Nanobody substitutions at the surface of a ribonuclease P protein

The target is the protein component of ribonuclease P from Bacillota.

Target sequence: MESIRKNDDFRLCYQQGRSCANRYLVLYVRKNGTDTSRIGISVSKKVGNSVVRHRIKRLVKESYRLHEKEFDSGSDYVVVGRRSADGASYQEIERALLALMKSTGSMNR

Starting nanobody sequence: QVQLVESGGALVQPGGSLRLSCAASGRTDDILNVRWYRQAPGKEREWVAYIDWDLDLTLYEDSVKGRFTISRDDARNTVYLQMNSLKPEDTAVYYCAAKRVEGNTIYTYWGQGTQVTVSS

Computed backbone of the complex, before any changes:
């Protein structure tokens, strides 16, 4: 699992990426010109305290890690935790992420 | 459904300023972000500025950074683009676009555009 590290790469996803959302998450997707996909996860302080935000990031990261072979390679994915993600179960986050990957055409066939 | 109306476009001299407005009406809850685009004659539409509700973030295209400021007034359901130090290269029709979450889908709504002309 590769992570997006630079703030400019997050910015490119927000400004140029395809996007999809549900009540839990927003997903931005941008081709990165390589054979390797990367993930960035952002959860704003308005969603909750640091414990809440770290939990949401962990659930998204785990769901991505377990399913990343099902996703297209060569994309930068930025996942944004929404307010309703506070208190969400792993299964709710997993379903939300997979639905967004499907809606953005990011699933392998 | 969201309706967007841009206003504030005008003819100005180089170095001048304008403020564009993007007024939203209808179902304005759960707007995810608003973007300003511009399209000069014979060119493709290009992104100019971005404001996001979930991230509390603003972003700008490099050529306008420091000159343009995007902001919002939630009470009036309006997004603004303050444009300072205008150059002839800024001449274009300016459009706002709003992305709204509706169930599990994002819908994009566009305004009709407002003409900005910068000429000496």
């Amino acid at each position: 699992m590769e992570s997006i590290r630079k703030n400019d790469d997050f910015r490119l996803c927000y400004q140029q990426g395809r996007s999809c959302a549900n009540r839990y998450l927003v997903l931005y997707v941008r081709k990165n010109g390589t054979d390797t996909s990367r993930i960035g996860i952002s959860v704003s302080k308005k969603v909750g305290n640091s414990v809440v935000r770290h939990r949401i990031k962990r659930l998204v990261k785990e769901s991505y890690r377990l399913h990343e072979k099902e996703f297209d390679s060569g994309s930068d994915y930025v996942v944004v935790g929404r307010r309703s993600a506070d208190g969400a179960s792993y299964q709710e986050i997993e379903r939300a992420l997979l639905a967004l990957m499907k809606s953005t055409g990011s699933m392998n066939r | 459904q969201v309706q967007l109306v841009e206003s504030g476009g005008a003819l100005v001299q180089p170095g001048g300023s304008l403020r564009l407005s993007c007024a939203a009406s209808g179902r304005t809850d759960d707007i995810l972000n608003v973007r300003w685009y511009r399209q000069a004659p014979g060119k493709e539409r290009e992104w100019v500025a971005y404001i996001d509700w979930d991230l509390d973030l603003t972003l700008y295209e490099d050529s306008v950074k420091g000159r343009f400021t995007i902001s919002r007034d939630d009470a009036r359901n309006t997004v603004y683009l303050q444009m300072n130090s205008l150059k002839p290269e800024d001449t274009a029709v300016y459009y706002c676009a709003a992305k709204r979450v509706e169930g599990n889908t994002i819908y994009t709504y566009w305004g009709q555009g407002t003409q900005v002309t910068v000429s000496s």

Everything said here about structures and binding outcomes comes from computational prediction, and none of it has been measured.

Is p.Ile106Phe, in the binder's CDR3, an improvement over the starting design? No, it is predicted to be a step backward. Ile106 lies against a strand of the target, touching Ser19, Cys20 and Ala21. With phenylalanine there, the nanobody cannot be placed reliably, which suggests that a rigid aromatic ring is too bulky for the spot. The starting design remains the parent, the best design so far on which each mutant is built.

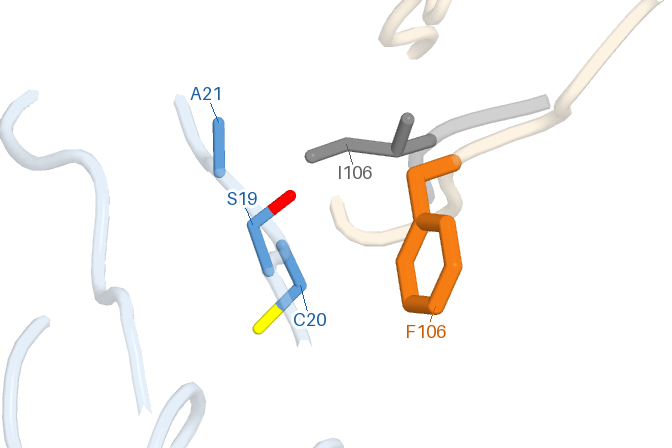
The p.Ile106Phe site, with the old side chain in gray, the new one in orange, and target Ser19, Cys20 and Ala21 in blue. Here and below, any dashes link polar atoms that lie close in one sampled model; only those that persist from model to model count as bonds in the text.

What happens to affinity when p.Leu55Gly is introduced into CDR2? Predicted affinity falls sharply. The parent's leucine rests on target Tyr14 and Val80, whereas the mutant has no dependable binding position. Glycine offers no side chain to cover that hydrophobic patch and may loosen the loop as well. Leu55 stays.

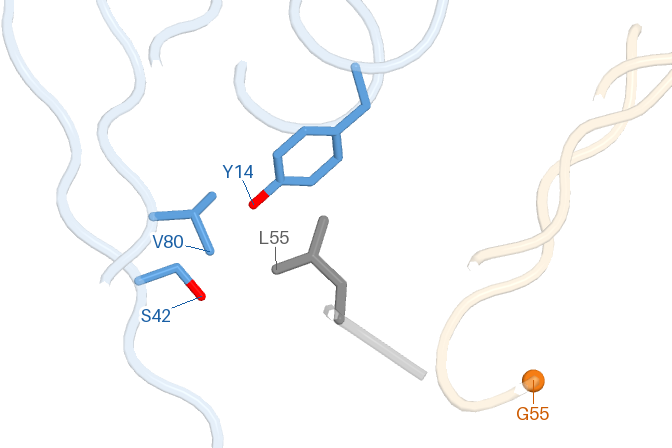
The p.Leu55Gly mutant laid onto the parent's pose, with target Tyr14, Ser42 and Val80.

Does binding go down after p.Trp53Tyr and p.Leu55Arg are made together in CDR2? Yes, modelled binding goes down. In the parent, Trp53 makes a backbone hydrogen bond to target Lys46, and Leu55 covers target Tyr14 and Val80. The mutant's placement is too uncertain to give contacts. A charge on the hydrophobic patch is a plausible culprit, but the substitutions cannot be judged separately, and neither is kept.

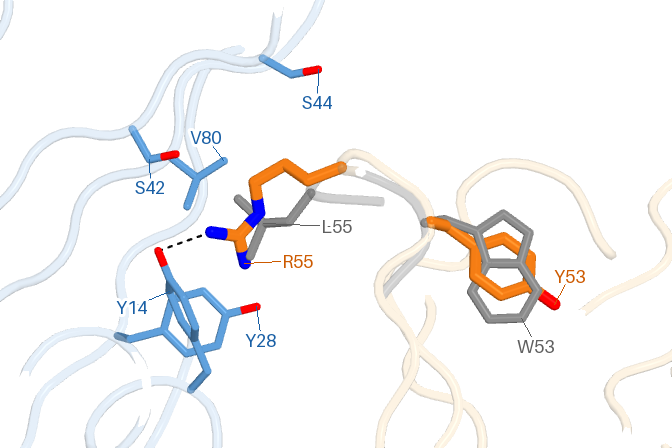
The p.Leu55Arg and p.Trp53Tyr substitutions, with target Tyr14, Tyr28, Ser42, Ser44 and Val80.

Is p.Asp54Glu, also in CDR2, an improvement over the parent? Yes, it is a predicted improvement. Both acids form a salt bridge with target Arg82, so the type of contact does not explain the gain. Glutamate is longer by a methylene group and may meet the arginine with less strain. This mutant becomes the parent.

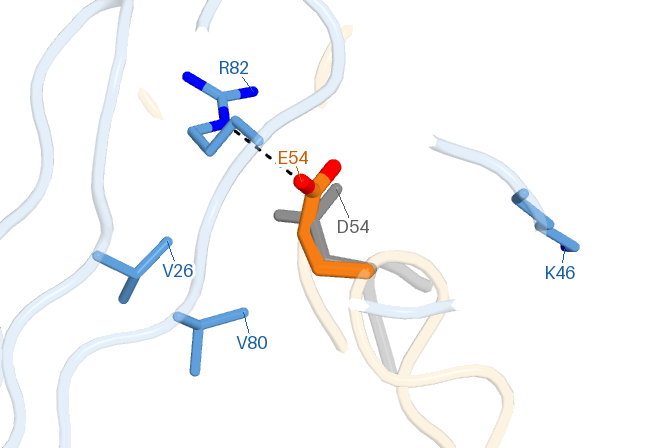
The p.Asp54Glu site among target Val26, Lys46, Val80 and Arg82.

What does p.Asn104Phe in CDR3 do to affinity? Computed affinity falls. Asn104 only grazes target Ala21 and Asn22, while phenylalanine settles against Asn22. Closer contact need not be better contact: the ring may shield a polar amide from water without offering it a hydrogen bond. The parent keeps Asn104.

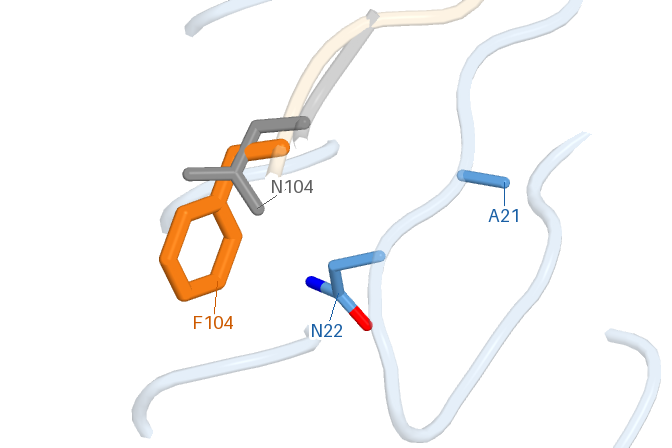
The p.Asn104Phe site beside target Ala21 and Asn22.

Does binding weaken with p.Leu32Ala in CDR1? Yes, it is predicted to weaken greatly. Leu32 sits against Val26 on a target strand, a natural pairing of aliphatic side chains. The alanine mutant yields no trustworthy arrangement of the complex, probably because a methyl group is too short to reach the valine. Leu32 is retained.

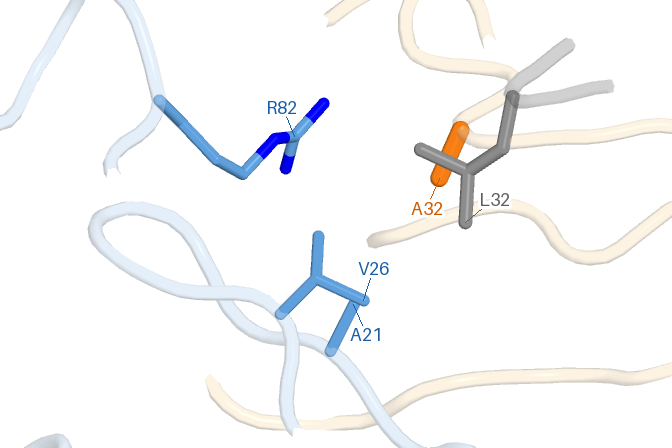
The p.Leu32Ala site with target Ala21, Val26 and Arg82.

Do p.Trp53Phe in CDR2 and p.Lys99Tyr in CDR3 together improve on the parent? Yes, the pair is a computed improvement. In this parent Trp53 only brushes target Lys46, whereas Phe53 makes a backbone hydrogen bond to it. Lys99 has a faint contact with target Ser19, and Tyr99 has no consistent partner on the target. The smaller ring may let CDR2 settle, or shedding a positive charge may suit a target rich in basic residues. Neither substitution can take the credit alone, and both pass into the new parent.

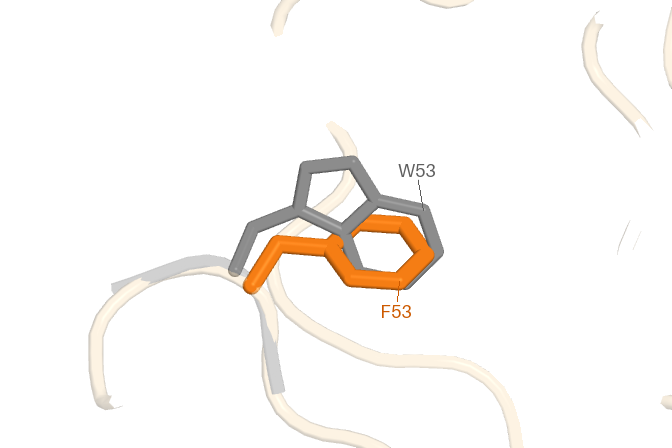
The p.Trp53Phe site, with no target residue near enough to be drawn.

What happens to affinity when CDR3 receives p.Val101Glu? Predicted affinity drops steeply. Val101 leans on target Ala21, and with glutamate the binder finds no convincing placement. A likely reason is that a longer, charged side chain fits poorly against alanine's methyl group, where it would lose water and gain little. The substitution is dropped.

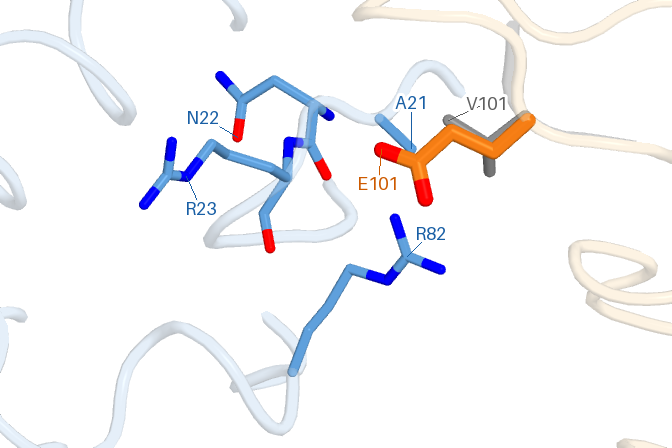
The p.Val101Glu mutant laid onto the parent's pose, with target Ala21, Asn22, Arg23 and Arg82.

Does binding go down after p.Phe53Glu in CDR2? Yes, in the prediction it does. One might expect a salt bridge with target Lys46, but Glu53 only keeps the backbone hydrogen bond that Phe53 already makes. Binder Arg72 also ceases to lie near that lysine, which ought to ease repulsion, so the contacts do not explain the loss. Perhaps the aromatic ring helps to shape the loop. Phe53 stays.

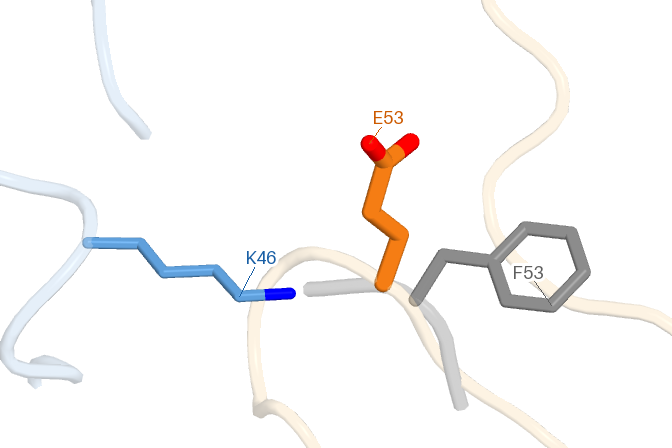
The p.Phe53Glu site with target Lys46.

Is p.Glu54Arg, at the next CDR2 position, an improvement over the parent? No, it is predicted to be a long step backward. Glu54 pairs with target Arg82, and the mutant cannot be positioned with any confidence. Reversing the charge presumably turns that attraction into repulsion, so the parent is unchanged.

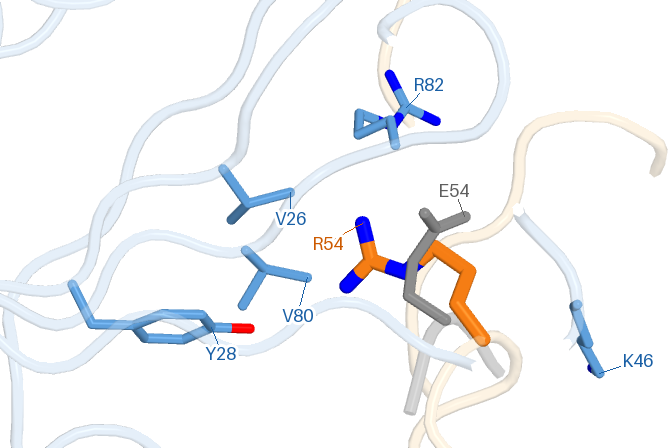
The p.Glu54Arg mutant laid onto the parent's pose, with target Val26, Tyr28, Lys46, Val80 and Arg82.

How does affinity respond to p.Asp56Trp in CDR2? Modelled affinity falls. Asp56 both lies against target Lys46 and forms a salt bridge with it. Tryptophan keeps the packing but cannot pair with the charge, and the backbone hydrogen bond from binder Phe53 to that lysine disappears too. Binder Arg72 is no longer close to the lysine, but that relief seems too small to pay for a bulky ring in a polar spot. Asp56 is kept.

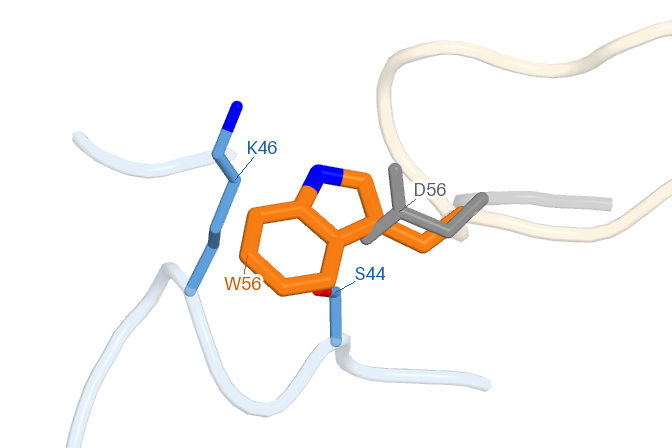
The p.Asp56Trp site with target Ser44 and Lys46.

Does binding decline with p.Glu54Ser in CDR2? Yes, computed binding declines a great deal. Ser54 makes a backbone hydrogen bond to target Ser44, but the salt bridge to target Arg82 is gone. Since a small neutral residue fares badly here, as arginine does, the negative charge itself appears to matter. Glu54 remains in the parent.

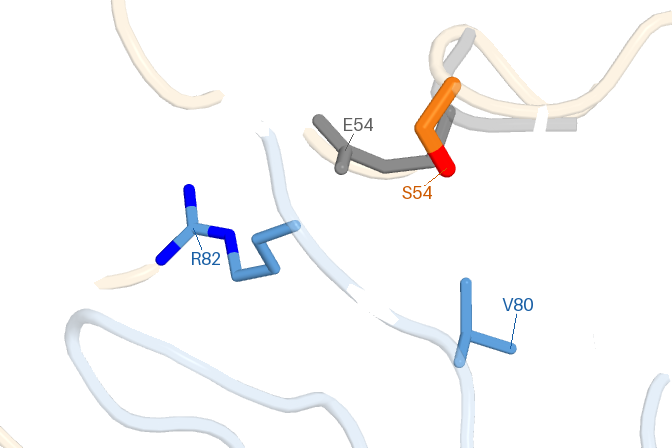
The p.Glu54Ser site with target Val80 and Arg82.

Is p.Tyr50Met in CDR2 an improvement over the parent? Yes, it is predicted to bind better. Tyr50 rests on target Tyr14 and hydrogen bonds to target Tyr28, while Met50 hardly reaches Tyr14. The gains appear elsewhere: binder Glu54 now packs against target Arg82, binder Val101 meets target Asn22, and binder Thr105 forms a hydrogen bond with target Ala21, backbone to backbone. A slimmer, flexible side chain may allow the whole nanobody to seat itself better. Met50 is carried forward.

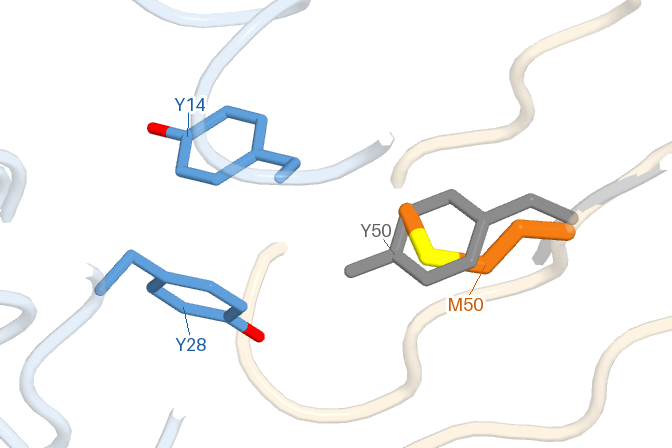
The p.Tyr50Met site with target Tyr14 and Tyr28.

What happens to affinity when p.Ile106Arg is introduced into CDR3? It is predicted to fall a long way. Ile106 spans target Ser19, Cys20 and Ala21. Arginine touches only Ser19, though it adds a hydrogen bond there, and binder Asp56 loses its packing and salt bridge with target Lys46. The new bond seems a poor exchange for a compact hydrophobic fit along the strand. Ile106 stays.

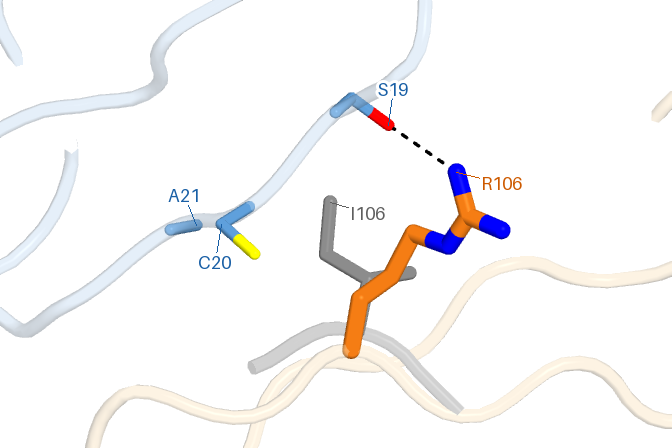
The p.Ile106Arg site with target Ser19, Cys20 and Ala21.

Does binding go down with p.Ile106Val at the same position? No, predicted binding stays about level. Valine preserves the contacts with target Ser19, Cys20 and Ala21. Elsewhere, binder Asn33 gains a hydrogen bond to target Tyr28, while binder Val101 loses its contact with target Asn22 and binder Thr105 its backbone bond to target Ala21. Set beside phenylalanine and arginine, this suggests that the site suits a compact, branched aliphatic residue. With no clear gain, the parent keeps isoleucine.

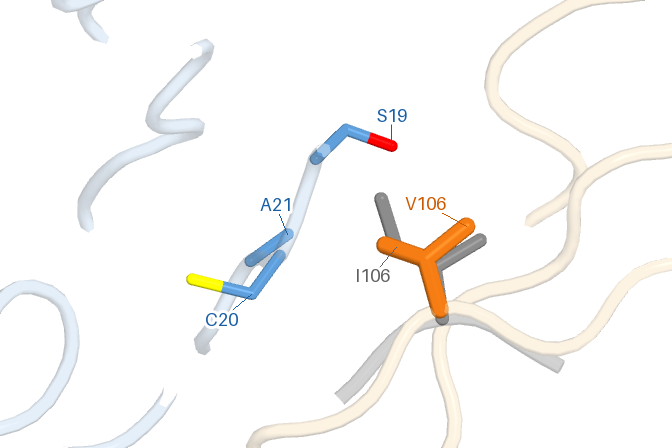
The p.Ile106Val site with target Ser19, Cys20 and Ala21.

Does p.Val101Ala in CDR3 improve on the parent? Yes, it is a modelled improvement. Val101 presses on target Ala21 and Asn22, whereas Ala101 only skims target Ala21 and Arg82. Meanwhile, binder Asn33 gains a hydrogen bond to target Tyr28, and binder Asn104 gains a backbone hydrogen bond to target Ser103. Together with the glutamate result, this suggests a tight space where a small residue lets other parts of the binder approach. This mutant becomes the parent.

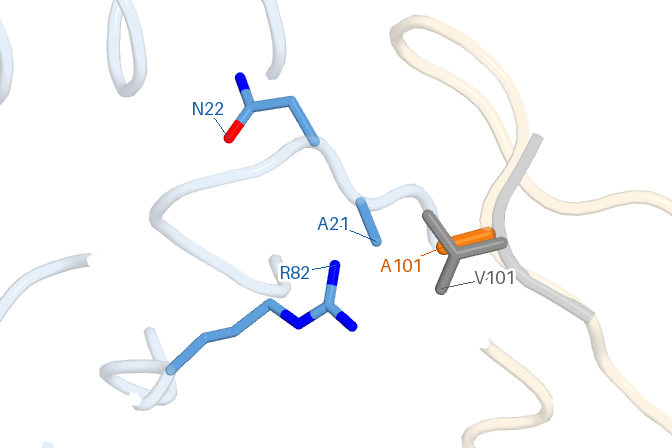
The p.Val101Ala site with target Ala21, Asn22 and Arg82.

What does p.Asp56Asn in CDR2 do to affinity? Predicted affinity holds roughly steady. In this parent, Asp56 hydrogen bonds to target Ser44 and no longer has a salt bridge with target Lys46. Asn56 instead lies against that lysine, and the like charge of binder Arg72 comes close to it. Because the amide is tolerated where tryptophan was not, small size and polarity may matter more here than charge, although those mutants have different parents. Asp56 is retained.

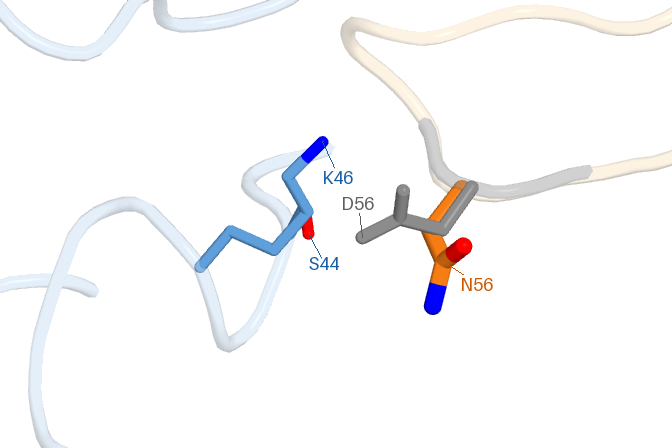
The p.Asp56Asn site with target Ser44 and Lys46.

The best design overall therefore carries p.Tyr50Met, p.Trp53Phe, p.Asp54Glu, p.Lys99Tyr and p.Val101Ala. It is predicted to bind far better than the starting nanobody, and its interface is modelled with confidence.

Final nanobody sequence: QVQLVESGGALVQPGGSLRLSCAASGRTDDILNVRWYRQAPGKEREWVAMIDFELDLTLYEDSVKGRFTISRDDARNTVYLQMNSLKPEDTAVYYCAAYRAEGNTIYTYWGQGTQVTVSS

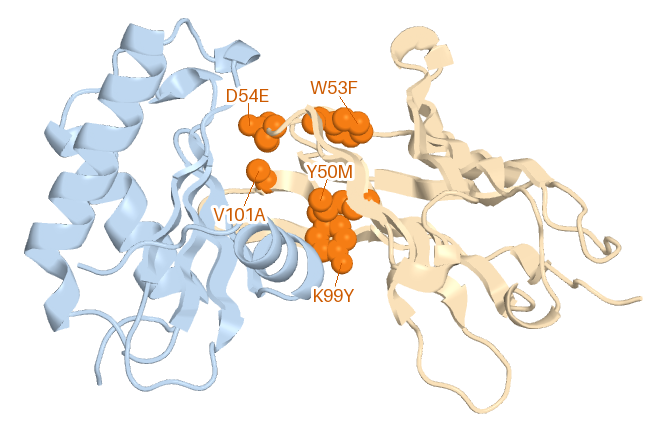
The whole final complex, with the target in pale blue, the binder in pale orange, and side chains that differ from the start as orange spheres.

What, then, does this target want from a binder? The predictions favor aliphatic side chains of matching size: binder Leu32 on target Val26, Leu55 on target Tyr14 and Val80, and isoleucine or valine at binder position 106 along target Ser19 to Ala21. They also favor an acid at binder position 54, preferably glutamate, facing target Arg82. Binder Asp30 pairs with that same arginine, and binder Leu57 and Leu59 help cover target Tyr14, though no mutant tests these residues.

Around those anchors, the predictions favor less bulk in the binder: methionine at 50, alanine at 101, and small polar residues at 56 and 104. Phenylalanine at 53 is preferred to glutamate, but its advantage over tryptophan is seen only alongside Tyr99. The predictions disfavor shortening the leucines at 32 and 55, removing or reversing the charge at 54, placing long charged side chains at 101 or 106, and putting large aromatic rings at 56, 104 or 106.